Mutating a nanobody against a TusE/DsrC/DsvC family sulfur relay protein

The target was a TusE/DsrC/DsvC family sulfur relay protein from a Hyphomicrobiales bacterium, possibly a single domain of it. All structures and binding effects described here are model predictions, not experimental findings.

Target sequence: MHDILHPSQTGQNNEFPNAPVGWTTTEAQEKALAFGIKLGEDHWELVKVLQGCYAEDQNPPVRRLCDALAAVFKPRGGRKYLQQLFPGGPVTQGCAIAGLEPPAGTTNGSVGSVQ

Starting nanobody sequence: EVQLVESGGGLVQAGGSLRLSCAASGFTVSDYDIYWYRQAPGKEREWVAAIGDDDLTDYADSVKGRFTISRDNSKNTVYLQMNSLKPEDTAVYYCNVLILLSGTRLKTYWGQGTQVTVSS

Predicted structure:
Amino acid sequence: MHDILHPSQTGQNNEFPNAPVGWTTTEAQEKALAFGIKLGEDHWELVKVLQGCYAEDQNPPVRRLCDALAAVFKPRGGRKYLQQLFPGGPVTQGCAIAGLEPPAGTTNGSVGSVQ
Amino acid sequence: EVQLVESGGGLVQAGGSLRLSCAASGFTVSDYDIYWYRQAPGKEREWVAAIGDDDLTDYADSVKGRFTISRDNSKNTVYLQMNSLKPEDTAVYYCNVLILLSGTRLKTYWGQGTQVTVSS
């Protein structure tokens, strides 16, 4: 979002076209701070990917979210890089920051489906 | 135009084998991660297997050791070899690819599916 502080910042909803109703970047930054994460450009891209997945399917399986993130971030280091961005799991922490309900199966930590 | 066409399904006795094919057009299968999913009547669609553009493979626990995903790049086709089939494997099987359209926008492409029925 540091690039979102660019001169055209009046279009914040246009930057996050699939954001949930009432979600704000301030709320996202507050939640990220609670995780010990300072949001950068790649974190915001991850948020957009997750919000887009939920716009296509209101109840996406966790595997779908992991695959979508892997597809977008593959040139940047894939799953290893995603773990660096979100040490507590890119899907779990990303959904929380993006204002999304966690996907089915993320409540069972024994499956390892939480990324 | 991206298309995925599954074939090779049918009726088979428990313990039998089938090989499913996913013929792709509009993209090169070796450039993407390709997935098999299945959906049994009254159940949610579940992931079965994946093959990455790095040729690494992965499987759901319920099929590991019995199913093998592979790719023939000369035919632009992905396969699912299913051995030791059980009645619980009865489902419509789909192949799937995620393609990045622009920025962070992904498009999901599914085939029409092929029915696999395993009789006891």
């Amino acid at each position: 979002m540091h690039d979102i502080l660019h001169p055209s910042q009046t279009g914040q909803n246009n930057e996050f076209p699939n954001a949930p109703v009432g979600w704000t970047t301030t709320e996202a930054q507050e939640k990220a701070l609670a995780f010990g994460i300072k949001l950068g450009e790649d974190h915001w891209e991850l948020v957009k990917v997750l919000q887009g997945c939920y716009a296509e399917d209101q109840n996406p399986p966790v595997r779908r979210l992991c695959d979508a993130l892997a597809a977008v971030f593959k040139p940047r280091g894939g799953r290893k890089y995603l773990q660096q961005l979100f040490p507590g799991g890119p899907v779990t922490q990303g959904c929380a920051i993006a204002g999304l309900e966690p996907p089915a199966g993320t409540t069972n930590g024994s499956v390892g489906s939480v990324q | 135009e991206v298309q995925l066409v599954e074939s090779g399904g049918g009726l088979v006795q428990a313990g039998g084998s089938l090989r499913l094919s996913c013929a792709a057009s509009g993209f090169t299968v070796s450039d993407y991660d390709i997935y098999w999913y299945r959906q049994a009547p009254g159940k949610e669609r579940e992931w079965v297997a994946a093959i990455g553009d790095d040729d690494l493979t992965d499987y759901a626990d319920s099929v590991k050791g019995r199913f093998t995903i592979s790719r023939d790049n000369s035919k632009n086709t992905v396969y699912l070899q299913m051995n030791s089939l059980k009645p619980e494997d009865t489902a419509v099987y789909y192949c799937n690819v995620l393609i990045l359209l622009s920025g962070t926008r992904l498009k999901t492409y599914w085939g029409q599916g092929t029915q696999v029925t395993v009789s006891s």

Residues are numbered sequentially along each chain, not by an antibody scheme, and mutations always refer to the binder.

In the starting design, CDR3 lay along the target's helices. Its L98 rested against target R64, D67 and A68, L106 against target A68 and V72, and T104 against target E45 and V49, while N96 hydrogen-bonded to target R64. Y35 in CDR1 met target D67, and framework W47 met target R63. Salt bridges joined binder D33 and D53 to target K74, and binder D58 to target R63. Each mutant was built on, and compared with, the best design so far, called the current lead.

1. According to the structural model, N96E+L98R+L100M decreased binding to the target. The mutant could not be placed reliably, so its contacts were unknown. In CDR3, N96 had bonded to target R64, L98 had lain against target R64, D67 and A68, and L100 had grazed target V72. An arginine so near R64 may have been repelled, but no single mutation could be blamed. The starting design remained the current lead.

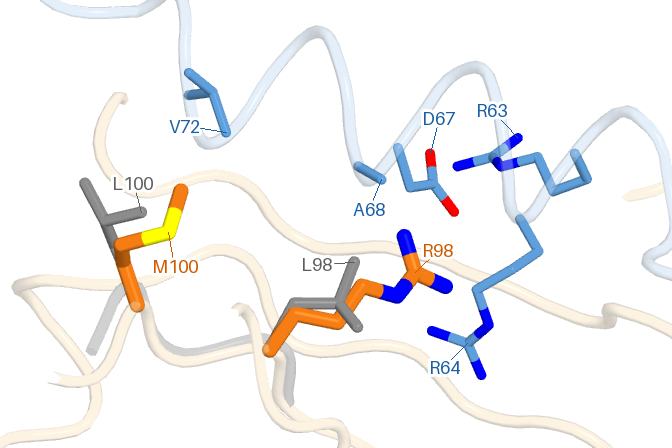
L98R and L100M laid onto the earlier pose, with old side chains gray, new ones orange, and target R63, R64, D67, A68 and V72 blue. Here and below, any dashes link polar atoms that lie close in one sampled model; only those that persist from model to model count as bonds in the text.

2. Introducing T108S into the binder increased its predicted affinity for the target. This CDR3 threonine had only brushed target E56 and R64, whereas serine hydrogen-bonded to both. Shedding the methyl group perhaps let the hydroxyl turn toward them. Binder W110 also reached target E56 and T104 traded target V49 for V72, while D53 lost its salt bridge to target K74. This mutant became the current lead.

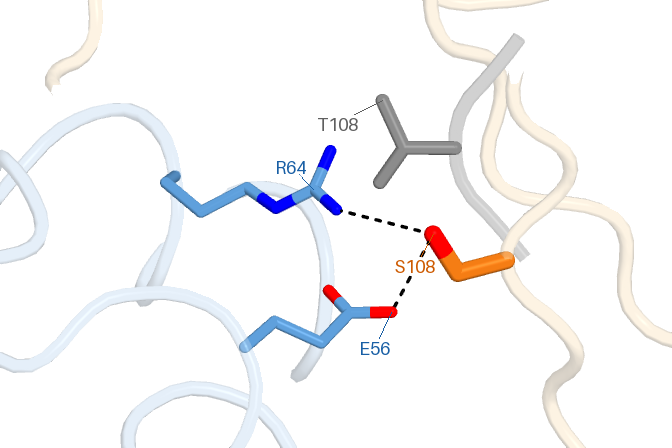
T108S beside target E56 and R64.

3. Y35F probably left the binder holding the target much less tightly, and the model found no dependable pose. The tyrosine had rested against target R64 and D67 and hydrogen-bonded to D67. Phenylalanine keeps the ring but lacks the hydroxyl, which suggested that this acidic residue needed a polar partner. The mutation was discarded.

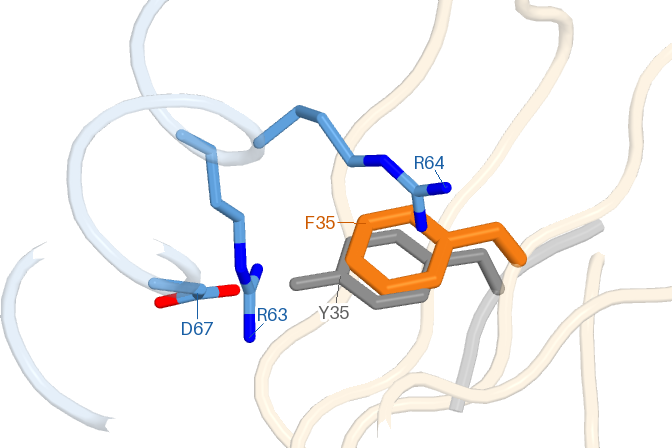
Y35F near target R63, R64 and D67.

4. For the N96I variant, the computed strength of binding shrank sharply, and the pose became uncertain. Isoleucine cannot replace the asparagine's hydrogen bond to target R64, and a branched, nonpolar group is presumably a poor neighbor for that charge. N96 was retained.

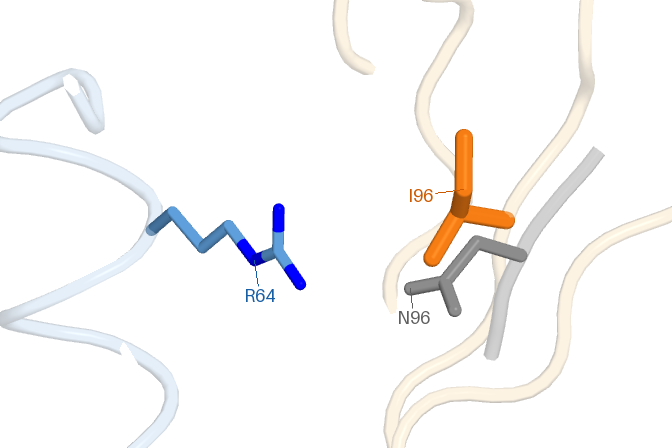
N96I next to target R64.

5. For L98M, the predicted binding outlook was strongly positive. Leucine had contacted target R64 and A68 in the current lead, and methionine extended this to D67. Its longer, unbranched chain may have fitted the helix surface better. Framework Y37 gained a hydrogen bond to target D57, although W110 slipped off target E56. The current lead now carried L98M+T108S.

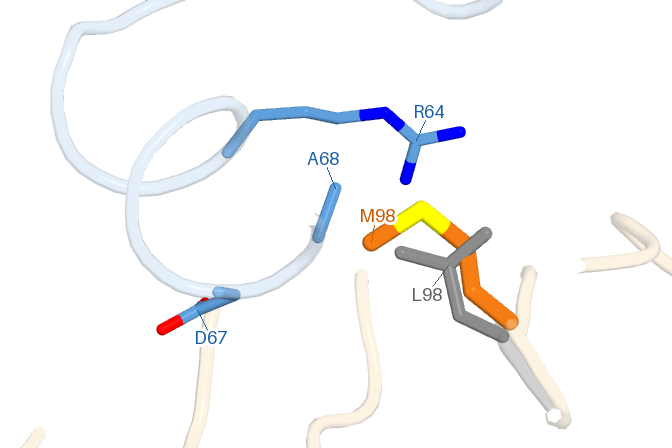
L98M with target R64, D67 and A68.

6. In the structural model, G52Y greatly decreased binding. The CDR2 glycine had scarcely reached target R63. Tyrosine hydrogen-bonded to it, but the pose shifted: binder D33 left target D67 for a salt bridge with K74, and Y35 lost its contact with target R64. The added bulk apparently cost more than the new bonds repaid, and the mutant was dropped.

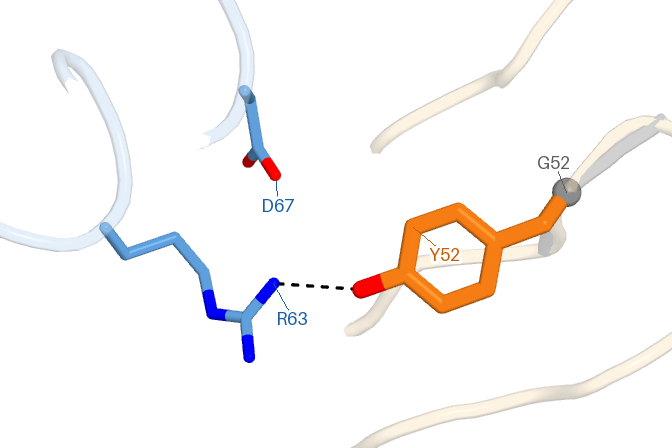
G52Y near target R63 and D67, with the old binder laid onto the new pose.

7. Introducing Y35W left the predicted affinity essentially unchanged. Tryptophan, whose ring NH can donate a hydrogen bond, preserved the bond to target D67 and spread across target P61, R63 and R64. Binder W110 regained target E56, but A50 lost touch with target R63 and S108 lost its bond to target R64. Gains and losses seemed to cancel, and the current lead stood.

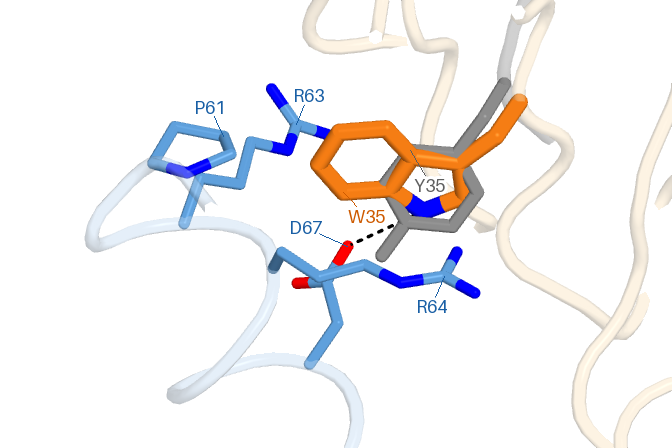
Y35W among target P61, R63, R64 and D67.

8. L106T probably left the binder attached far less tightly, with no trustworthy pose in the model. This CDR3 leucine had covered target A68 and V72, a small hydrophobic patch. Threonine is shorter and more polar, so it likely covered the patch poorly. L106 stayed.

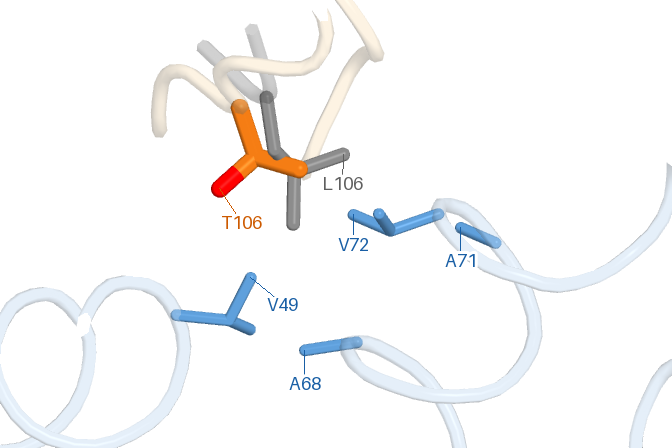
L106T facing target V49, A68, A71 and V72.

9. For the D33T+Y35W+D58Q variant, the modelled strength of binding grew. In CDR1, D33 had sat close to the like charge of target D67, and threonine replaced that pairing with a hydrogen bond. W35 lay across target P61, R63, R64 and D67, though without tyrosine's bond to D67. In CDR2, the binder's new Q58 met target R63 more fully than aspartate had, and D54 formed a salt bridge to that arginine. Binder A50 and L56 let go of target R63, and S108 lost its bond to target R64. Y35W alone had been neutral, so relief of charge repulsion was a plausible explanation, but D33T was never tested by itself. All three mutations entered the current lead.

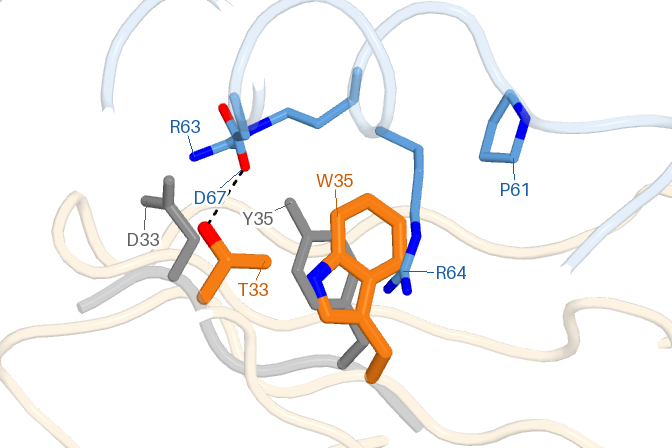
Y35W and D33T with target P61, R63, R64 and D67.

10. For G52Y on this new background, the computed binding outlook was negative. Tyrosine leaned on target R63, which glycine had hardly reached, but binder D54 and Q58 lost their contacts with that arginine and W35 lost target P61. The ring seemed to displace more useful interactions, so G52 was kept.

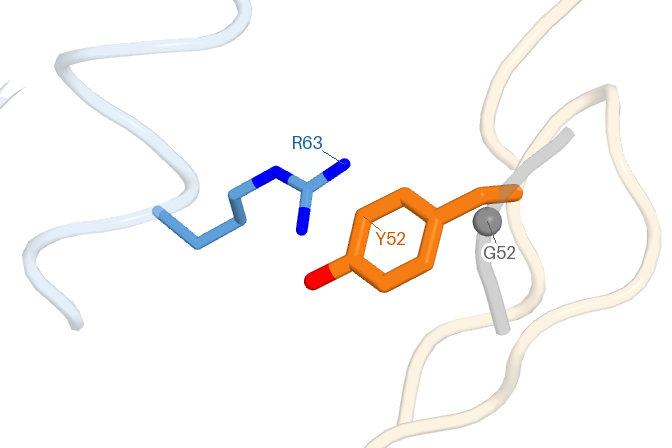
G52Y beside target R63.

11. According to the model, T104Q left binding about the same. The CDR3 threonine had nestled against target E45 and hydrogen-bonded to it, while glutamine only skimmed target E45 and R76. That bond was apparently dispensable. The current lead did not change.

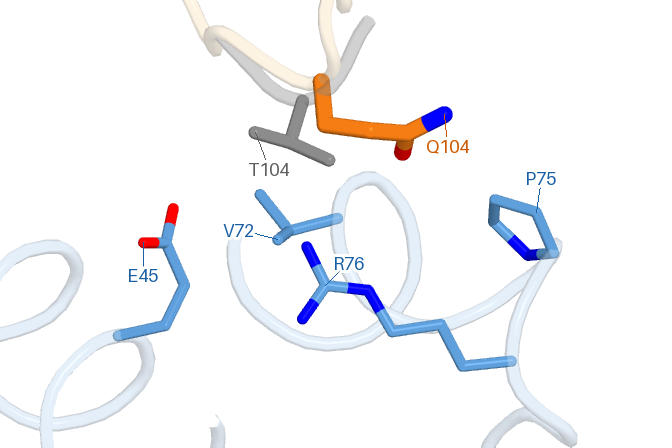
T104Q near target E45, V72, P75 and R76.

12. Introducing G52Y+L56E+I99M greatly decreased the predicted affinity. Y52 again lay against target R63, while the D54 salt bridge to it and the W35 contact with target P61 disappeared. The binder's new E56 only grazed target R63, as leucine had, and position 99 in CDR3 had no lasting contact before or after. The contacts did not explain why this fared worse than G52Y alone. It was set aside.

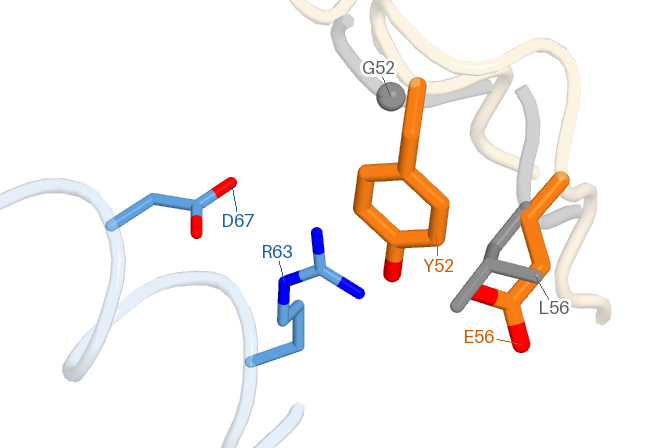
G52Y and L56E near target R63 and D67.

13. W35D probably left the binder gripping the target much less tightly. Aspartate formed a salt bridge with target R63, but gave up tryptophan's broad coverage and brought a negative charge close to target D67. The pose shifted, and the hydrogen bonds from T33 to target D67 and from Y37 to target D57 broke. Repulsion and lost surface likely both contributed. W35 was retained.

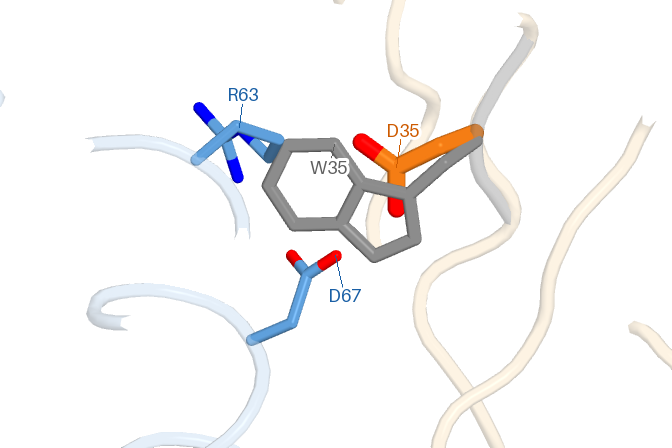
W35D near target R63 and D67, with the old binder laid onto the new pose.

14. For the M98L+T104K+S108A variant, the predicted strength of binding fell steeply. L98 touched target R64 and A68, as methionine had in the current lead. K104 exchanged the bond to target E45 for a place beside the like charge of target R76, and A108 had no hydroxyl to bond with target E56. Hydrogen bonds from Y37 to target D57 and from W110 to target E56 also vanished. The blame could not be apportioned, and none of the mutations was kept.

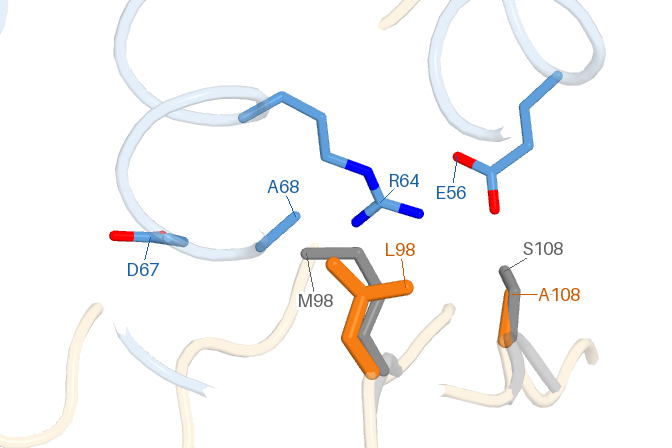
M98L and S108A with target E56, R64, D67 and A68.

15. For W35Y+M98L+T104G, the modelled binding outlook was negative. Tyrosine restored a hydrogen bond to target D67 but no longer covered target P61 or R63. L98 kept methionine's partners, and G104 lost the bond to target E45. New links from binder T33 and D53 to target R63 evidently did not compensate, and the current lead held.

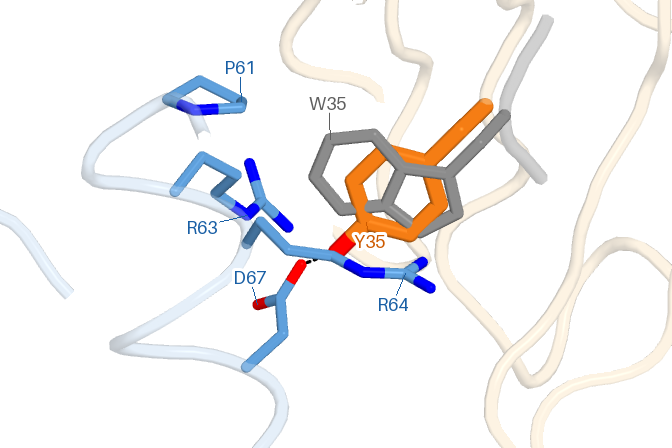
W35Y among target P61, R63, R64 and D67.

16. According to the structural model, L100I left binding largely unaffected. Leucine had rested on target V72, and isoleucine reached A71 as well, while binder D53 gained a salt bridge to target R63. Either hydrophobic side chain seemed to suit this nonpolar spot, and L100 stayed.

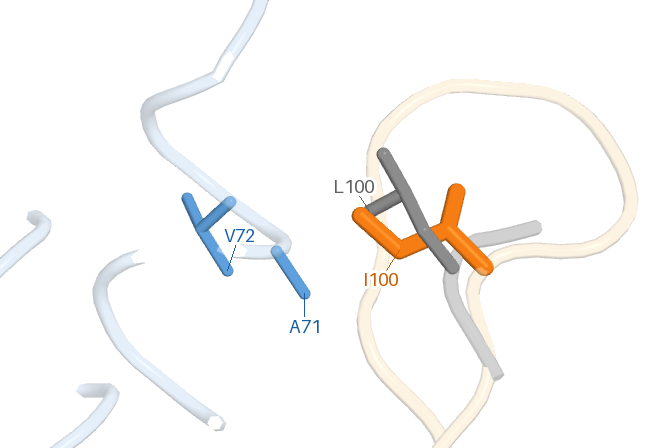
L100I against target A71 and V72.

17. Introducing M98L alone decreased the computed affinity. Both side chains contacted target R64 and A68, and T33 even gained a hydrogen bond to target R63, so the contacts did not account for the loss. The result nonetheless agreed with mutant 5, suggesting a better fit for flexible methionine. M98 was retained.

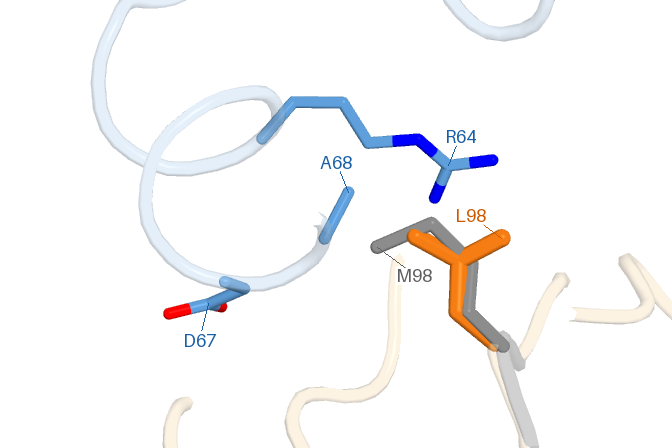
M98L with target R64, D67 and A68.

18. M98L+I99R+T104S probably left the binder holding the target less tightly. L98 kept the same partners, R99 made no more lasting contact than isoleucine had, and S104 bonded to target R76 instead of E45. Binder T33 and S108 gained bonds to target R63 and R64, respectively, while Y37 and W110 lost theirs to target D57 and E56. M98L alone might have explained the decline. The mutant was not carried forward.

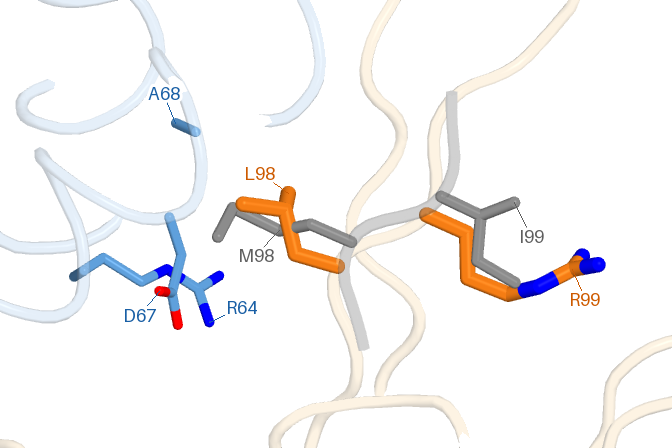
M98L and I99R near target R64, D67 and A68.

The best design overall was mutant 9, carrying D33T+Y35W+D58Q+L98M+T108S. It was predicted to bind far better than the starting design, with a confidently modelled interface.

Final sequence: EVQLVESGGGLVQAGGSLRLSCAASGFTVSDYTIWWYRQAPGKEREWVAAIGDDDLTQYADSVKGRFTISRDNSKNTVYLQMNSLKPEDTAVYYCNVMILLSGTRLKSYWGQGTQVTVSS

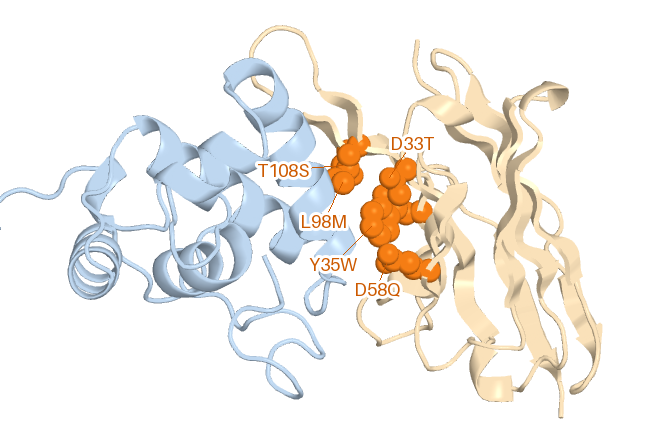
The final complex, with the target pale blue, the binder pale orange and side chains that differ from the start as orange spheres.

Against this target, the predictions favored a binder built around the helical stretch from target R63 to V72. They favored an aromatic residue with a hydrogen-bond donor at binder position 35, asparagine at 96 for target R64, and methionine at 98 over target R64 and A68. The patch at target A68 and V72 suited leucine at 106, with leucine or isoleucine at 100. Serine at 108 served target E56, supported by framework W110, while Y37 engaged target D57. The best combination also placed neutral, polar T33 beside target D67 and binder D54 and Q58 at target R63. Position 104 accepted threonine or glutamine.

The predictions disfavored a bulky tyrosine in place of G52, phenylalanine or aspartate at 35, isoleucine at 96 and threonine at 106. They also hinted that acids near target D67 and positive charges near target R64 or R76 were best avoided. A new salt bridge or hydrogen bond did not by itself improve predicted binding when established contacts were lost along the way.